A binder for this site had to reconcile two kinds of chemistry: aliphatic and aromatic side chains that favor burial lay beside charged and polar groups that need water or a bonding partner. The target was a DUF3081 domain-containing protein from Shewanella colwelliana, possibly a single domain of it, and the binder was a nanobody. All structures and outcomes were computed, and none was measured.

Target sequence: METQIKFTKALLAYSRVTHCGEKTARGYQFNDVEVWADFDGYTCYMQSGGVTLTLLFHGKFLLEYDSRDKLKRFIRQLDKLAH

Starting nanobody: QVQLVESGGGLAQAGGSLRLSCAASGRTFSLNIMAWFRQPPGKEREFVAAGNRRSGRAYYADSVKGRFTISRDNAKNTVYLQMNSLKPEDTAVYYCAAARLAFEIPLGRGTYWGQGTQVTVSS

The two are predicted to dock like this:
Amino acid sequence: METQIKFTKALLAYSRVTHCGEKTARGYQFNDVEVWADFDGYTCYMQSGGVTLTLLFHGKFLLEYDSRDKLKRFIRQLDKLAH
Amino acid sequence: QVQLVESGGGLAQAGGSLRLSCAASGRTFSLNIMAWFRQPPGKEREFVAAGNRRSGRAYYADSVKGRFTISRDNAKNTVYLQMNSLKPEDTAVYYCAAARLAFEIPLGRGTYWGQGTQVTVSS
Repeated sequence: METQIKFTKALLAYSRVTHCGEKTARGYQFNDVEVWADFDGYTCYMQSGGVTLTLLFHGKFLLEYDSRDKLKRFIRQLDKLAH
Repeated sequence: QVQLVESGGGLAQAGGSLRLSCAASGRTFSLNIMAWFRQPPGKEREFVAAGNRRSGRAYYADSVKGRFTISRDNAKNTVYLQMNSLKPEDTAVYYCAAARLAFEIPLGRGTYWGQGTQVTVSS
């Protein structure tokens, strides 16, 4: 399931939220997807529906989720945001 | 309006050292991330090292950790890559990149690139 997430697609979705979303205290929000990054942009975060995706800019990522249904929903949101 | 010029490449023996320089010119004040990438023969370009000019925070690919060090001279608007304990696998064209944030580099947005400098490491 994690292998369905492509690093470049996730970064494109991140970029979409920063362009289309509204600023929050730590990042940007578009619909129910929030994104933020550390000061340097080495580590980016995307969170929606109890799922957190952590992106390291050199190609690794980590997922935190508590159900398969939530993860499937999150992946569909990523695909929609990235096209 | 931004130019990056790499220098310091050349031929080295395995176990040797080289120091690469990347001099930046133009409107660079918002470009806090300076990074090195390399393209080995017949392979895709890969990340080597990145540094933030303001925070000093540095990030390295696993393959170069402990051997390569990124540093900067902000007065000269220049970033350096000190390459120690060179291996034949380090043979590549080395590129300097600059961006506002590190993740912009793989996205190809607001990123400036130099022309590259060849590093060749023989056994």

Residues are numbered sequentially along each chain, not by an antibody scheme. Each round changed the binder and was compared with the baseline, the best design up to that point.

Round 1 made A102→G in CDR3, where the alanine packed against target Y42 and F57 and shared a backbone hydrogen bond with target D40. The variant scored below the baseline and could not be placed reliably on the target. Glycine probably gave up useful methyl packing and loosened the loop.

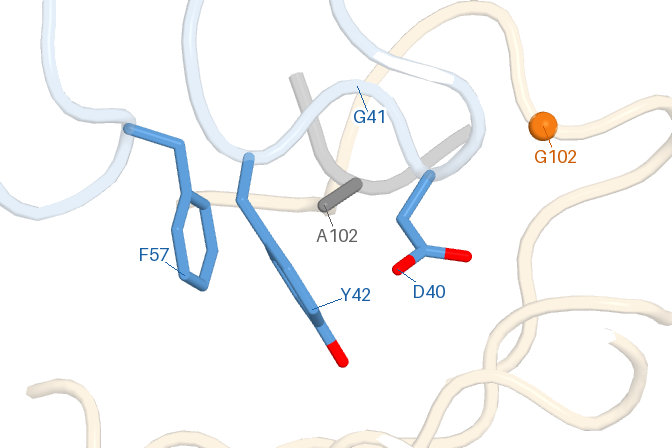
A102→G laid onto the earlier pose near target D40, G41, Y42 and F57, with the old side chain gray, the new one orange and target residues blue. The close-ups each come from a single predicted structure, whose polar contacts are dashed; only those that persist from model to model count as bonds in the text.

Round 2 combined I33→W in CDR1 with L101→H and L107→I in CDR3. I33 had touched target D40 and Y42, L101 target D40 and G41, and L107 target L11 and L12. Predicted affinity fell, and no dependable pose emerged. Tryptophan may have crowded the target loop, but the changes could not be separated.

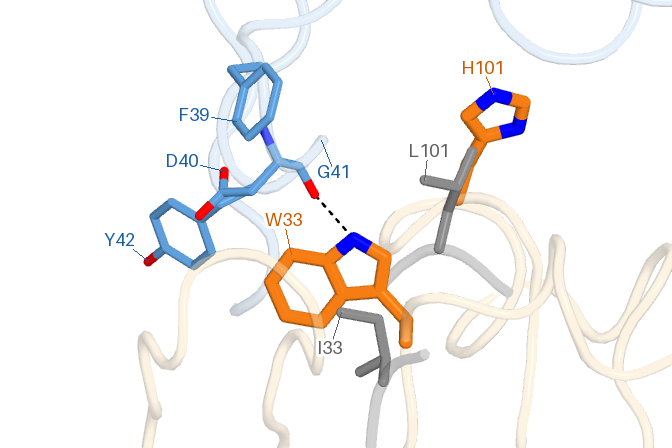
I33→W and L101→H beside target F39, D40, G41 and Y42.

Round 3 joined S55→V in CDR2 with F103→S and L107→I. S55 only grazed target D40, and L107 met the target's helical leucines. F103 lay against target Y14, G41 and C44, with a backbone hydrogen bond to G41. This design scored below the baseline, its placement uncertain. Loss of the aromatic ring was a plausible but unisolated cause.

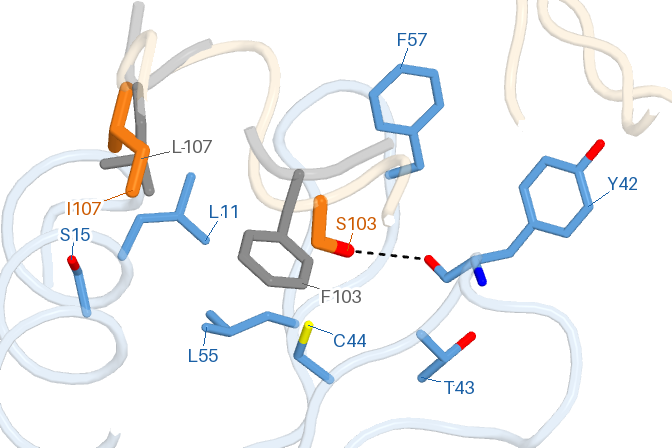
F103→S and L107→I among target L11, S15, Y42, T43, C44, L55 and F57.

In round 4, N52→K and Y59→N in CDR2 accompanied L107→I. N52 had hydrogen-bonded to target D40, Y59 had rested on target Y42 and H58, and L107 on target L11 and L12. Predicted affinity dropped, again without a credible pose. A short hydrogen-bonding group and an aromatic face were lost together, and either could have mattered, as could the isoleucine.

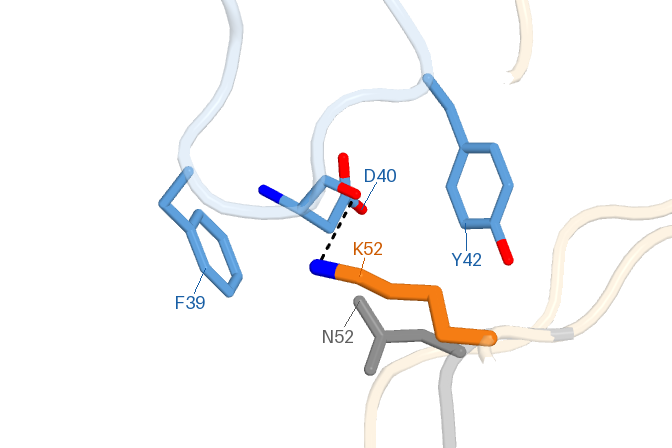
N52→K near target F39, D40 and Y42.

Round 5 tested S55→T, at the serine that skimmed target D40. It scored above the baseline and was carried forward. Threonine packed against target F39, although binder A50 and G51 lost backbone hydrogen bonds to target Y42. The added methyl probably supplied nonpolar contact while keeping a hydroxyl near the acid.

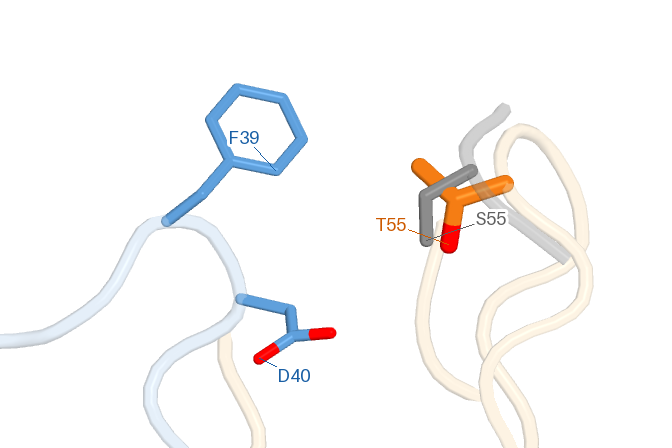
S55→T with target F39 and D40.

Round 6 made R57→A in CDR2. The arginine formed salt bridges with target D38 and D40, and met target Y42 through packing and a backbone hydrogen bond. Predicted affinity fell sharply, and the complex could not be modelled with confidence. In this background, the charge pairing may have helped to position CDR2.

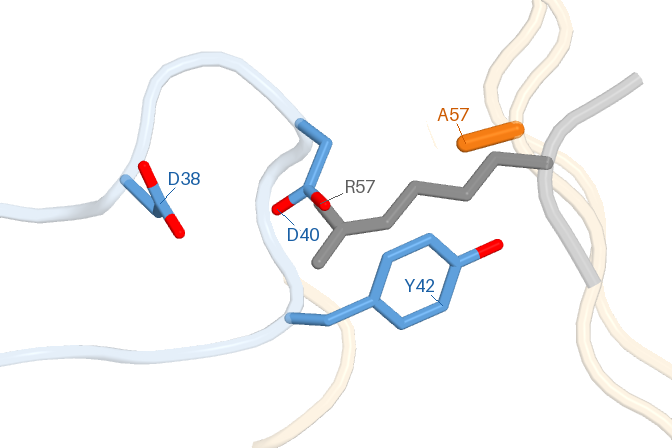
R57→A beside target D38, D40 and Y42.

Round 7 introduced E104→D at a CDR3 position with no lasting target contact. Predicted affinity rose, and the change joined the baseline. Aspartate made no stable contact either, while binder P106, L107 and R109 lost contacts with target F7, L12 and S15, respectively. The contacts did not explain the gain.

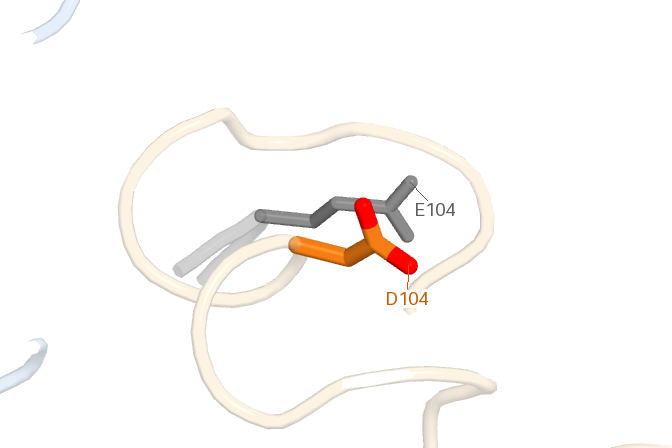
E104→D, with no target residue close enough to draw.

Round 8 tried T111→V, also in CDR3 and clear of the target. Predicted affinity was essentially unchanged, and threonine was kept. Valine likewise stayed out of the interface, so exchanging a hydroxyl for a methyl presumably mattered little.

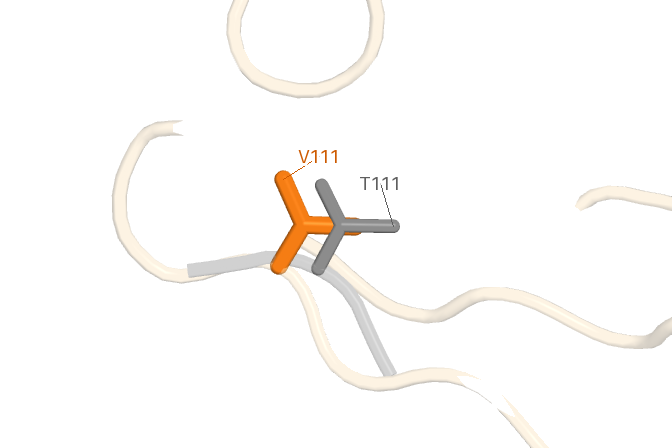
T111→V, with no target residue within drawing range.

Round 9 repeated R57→A, now alongside D104, at the arginine that paired with target D38 and D40 and leaned on target Y42. The variant scored below the baseline. Alanine touched target D40 and kept the backbone bond to Y42, and binder A50 and F103 gained packing. However, binder N52 lost target D40, and binder D62 lost a salt bridge to target K60. The new packing apparently did not repay the polar losses here.

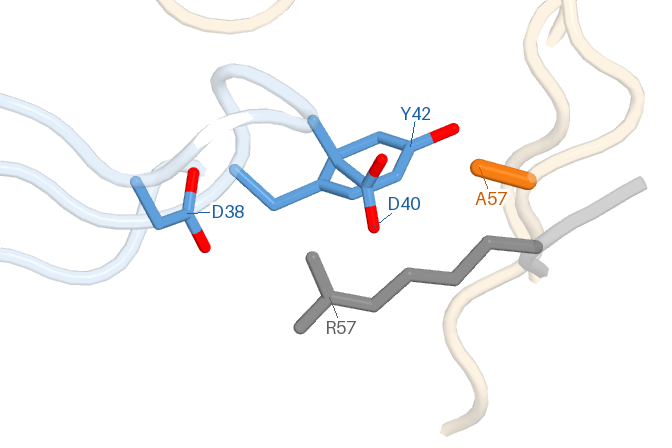
R57→A in the D104 background, near target D38, D40 and Y42.

In round 10, I33→V shortened the CDR1 side chain lying against target D40 and Y42. Predicted affinity declined. Valine only brushed D40 and no longer reached Y42, suggesting that the extra carbon provided useful packing in this pose.

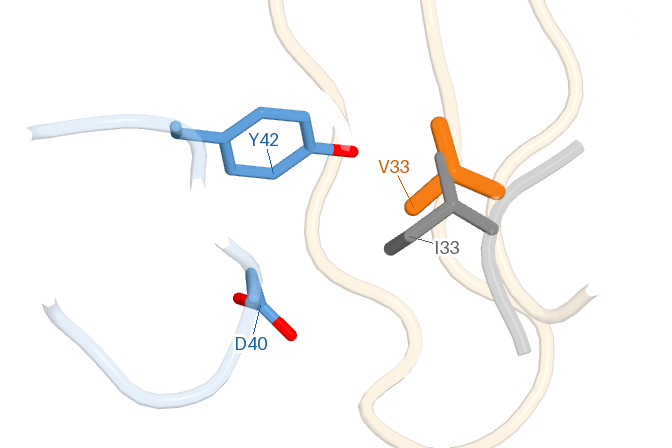
I33→V next to target D40 and Y42.

Round 11 made A50→P in CDR2, where alanine packed on target Y42. It scored below the baseline. Proline added packing on target F57 and a backbone hydrogen bond to Y42, but binder Y59 lost its F57 packing and its hydrogen bond to target H58. The salt bridge from binder D62 to target K60 also disappeared. The rigid ring may have gained local contact at its neighbors' expense.

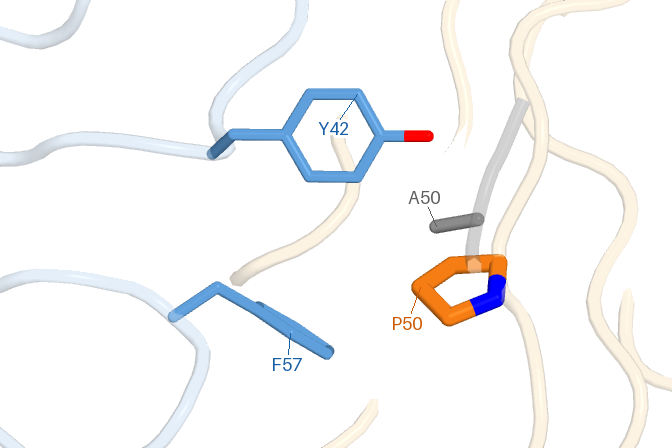
A50→P against target Y42 and F57.

Round 12 examined Y59→R, replacing a tyrosine that contacted target Y42, F57 and H58 and hydrogen-bonded to H58. Predicted affinity fell. Arginine kept Y42 and formed salt bridges with target D38 and D40, but left F57 and H58, while binder N52 shifted its hydrogen bond to the D40 backbone. Extra charge pairing seemed a poor substitute for the aromatic contacts.

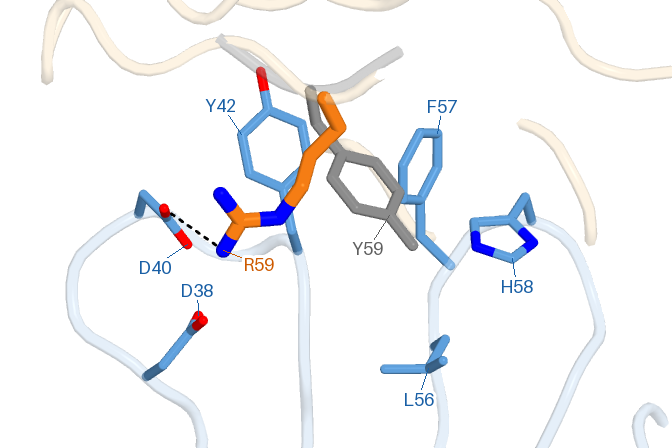
Y59→R among target D38, D40, Y42, L56, F57 and H58.

Round 13 made F103→W. The phenylalanine sat among target L11, Y14, G41 and C44, its backbone bonded to G41. The design scored far below the baseline and had no trustworthy pose. The larger indole probably did not fit the space that held a phenyl ring.

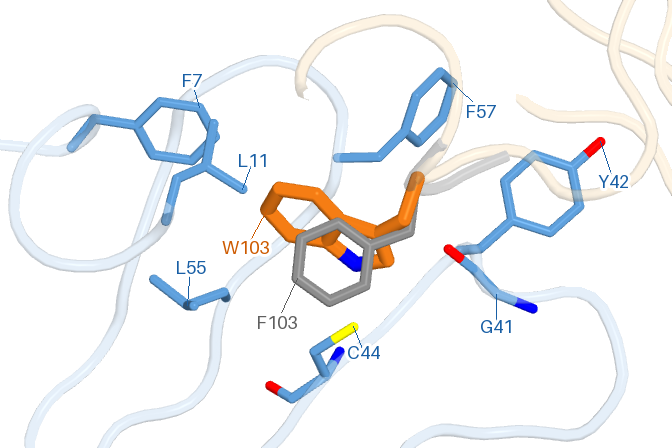
F103→W amid target F7, L11, G41, Y42, C44, L55 and F57.

Round 14 tested L101→V, where leucine touched target D40. The variant scored level with the baseline and was not adopted. Valine preserved the contact, so leucine's extra length appeared to add little.

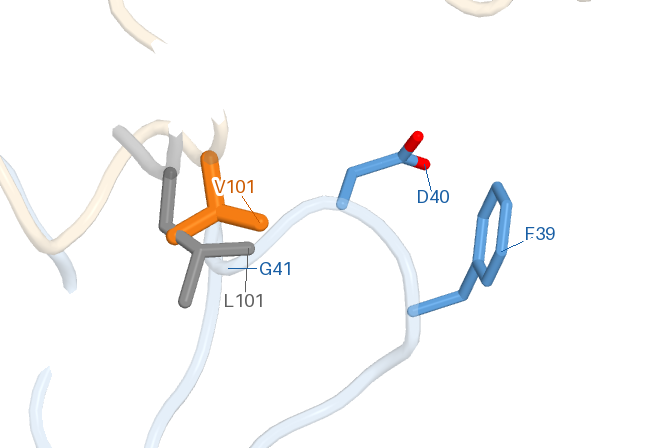
L101→V near target F39, D40 and G41.

Round 15 applied L107→V to the leucine resting on target L11. Predicted affinity decreased. Valine still reached L11, but binder I33 lost target Y42 and framework residue F47 lost target H58. The shorter, β-branched side chain may have shifted how the whole binder sat.

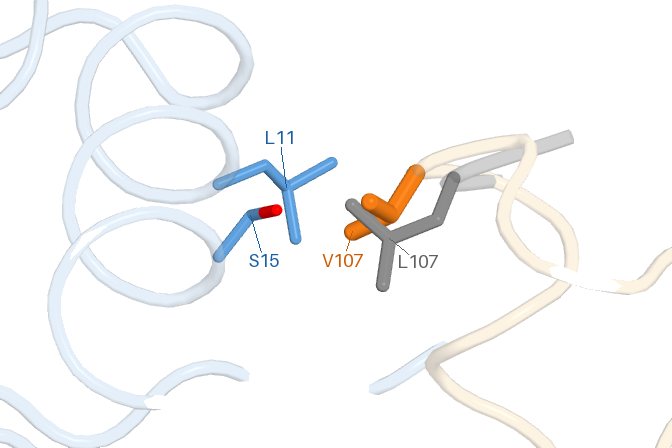
L107→V with target L11 and S15.

Round 16 combined L101→Y, F103→Y and P106→F in CDR3. L101 had touched target D40, F103 target L11, Y14, G41 and C44, and P106 target L11 and F57. Predicted affinity fell steeply, with no convincing placement. Added bulk or a buried hydroxyl could have been responsible, but no single change could be blamed.

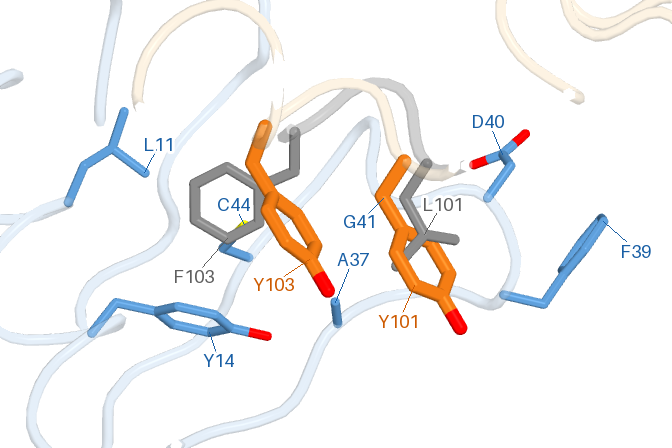
F103→Y and L101→Y near target L11, Y14, A37, F39, D40, G41 and C44.

Round 17 made A102→S at the alanine tucked against target Y42 and F57 and backbone-bonded to target D40. It scored far below the baseline, and its pose was unresolved. A hydroxyl probably suited these aromatic surroundings poorly. Together with the glycine result, this pointed to a need for a small nonpolar side chain.

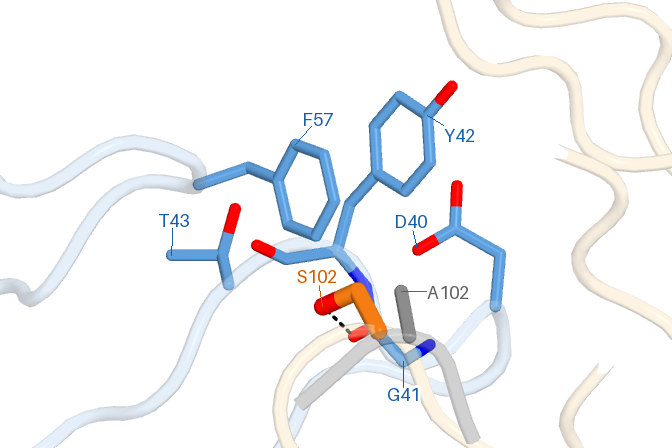
A102→S beside target D40, G41, Y42, T43 and F57.

Round 18 brought together N32→D in CDR1, R57→A and P106→L. N32 had no persistent target contact, R57 engaged target D38, D40 and Y42, and P106 lay on target L11 and F57. Predicted affinity rose substantially, and all three changes entered the baseline.

D32 stayed out of contact, while A57 touched target D40 and kept its backbone bond to Y42. L106 reached target F7 as well as L11 and F57. Binder T55 gained a hydrogen bond to D40, N52 moved its bond to the D40 backbone, and A50 bonded to Y42, although I33 and F47 lost packing on target Y42 and H58, respectively. Fuller hydrophobic packing by leucine was a plausible contributor, but was not isolated. R57→A had lowered predicted affinity alone, so it may have been either accommodated or outweighed here.

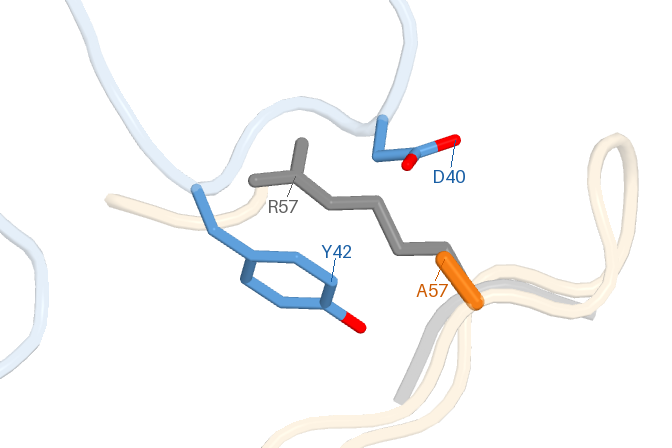
R57→A near target D40 and Y42, with the old binder laid onto the new pose.

Round 19 tested L106→E at the leucine packed against target F7, L11 and F57. The variant scored far below the baseline and yielded no reliable complex. Burying a carboxylate on this hydrophobic patch would probably have cost hydration with little in return.

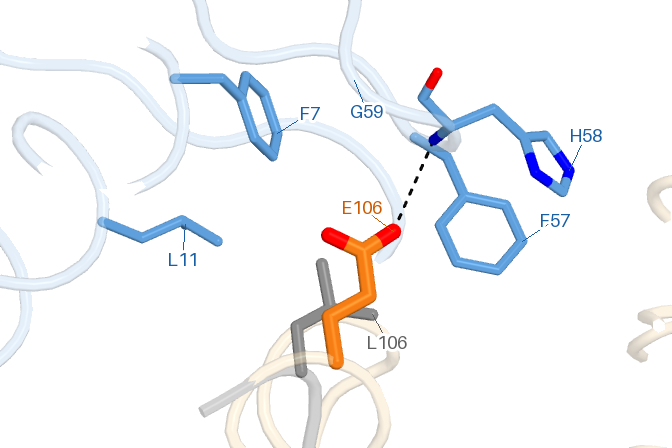
L106→E facing target F7, L11, F57, H58 and G59.

The best design was that of round 18, carrying N32→D, S55→T, R57→A, E104→D and P106→L. It scored far above the starting nanobody, and its interface was predicted with confidence.

Final nanobody: QVQLVESGGGLAQAGGSLRLSCAASGRTFSLDIMAWFRQPPGKEREFVAAGNRRTGAAYYADSVKGRFTISRDNAKNTVYLQMNSLKPEDTAVYYCAAARLAFDILLGRGTYWGQGTQVTVSS

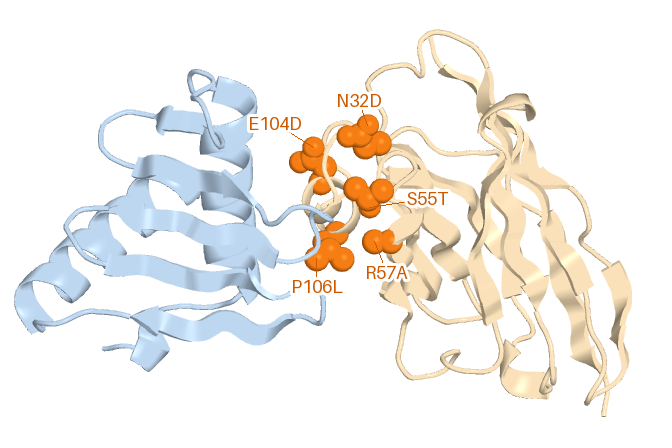
The final complex, with the target pale blue, the binder pale orange and side chains that differ from the start shown as orange spheres.

Overall, the predictions favored a closely fitted hydrophobic CDR3. Binder position 102 suited alanine against target G41, Y42 and F57. Position 103 suited phenylalanine, which ended among target L11, Y14, Y42, T43, C44, L55, L56 and F57. Leucines at 106 and 107 covered target F7, L11, L12 and F57. In CDR2, the predictions favored tyrosine at 59 against target Y42, F57 and H58, and threonine at 55 beside target F39 and D40. Hydrogen bonds from binder N52 and T55 served that acidic loop, and the R57 salt bridges were dispensable only in combination with other changes. Aspartate was preferred at 104, for reasons the contacts left open.

The predictions argued against glycine or serine at 102, tryptophan at 103, an acid at 106, proline at 50, arginine at 59 and shortening to valine at 33 or 107. They favored nonpolar side chains of matched size at the center, with polar contacts around the rim.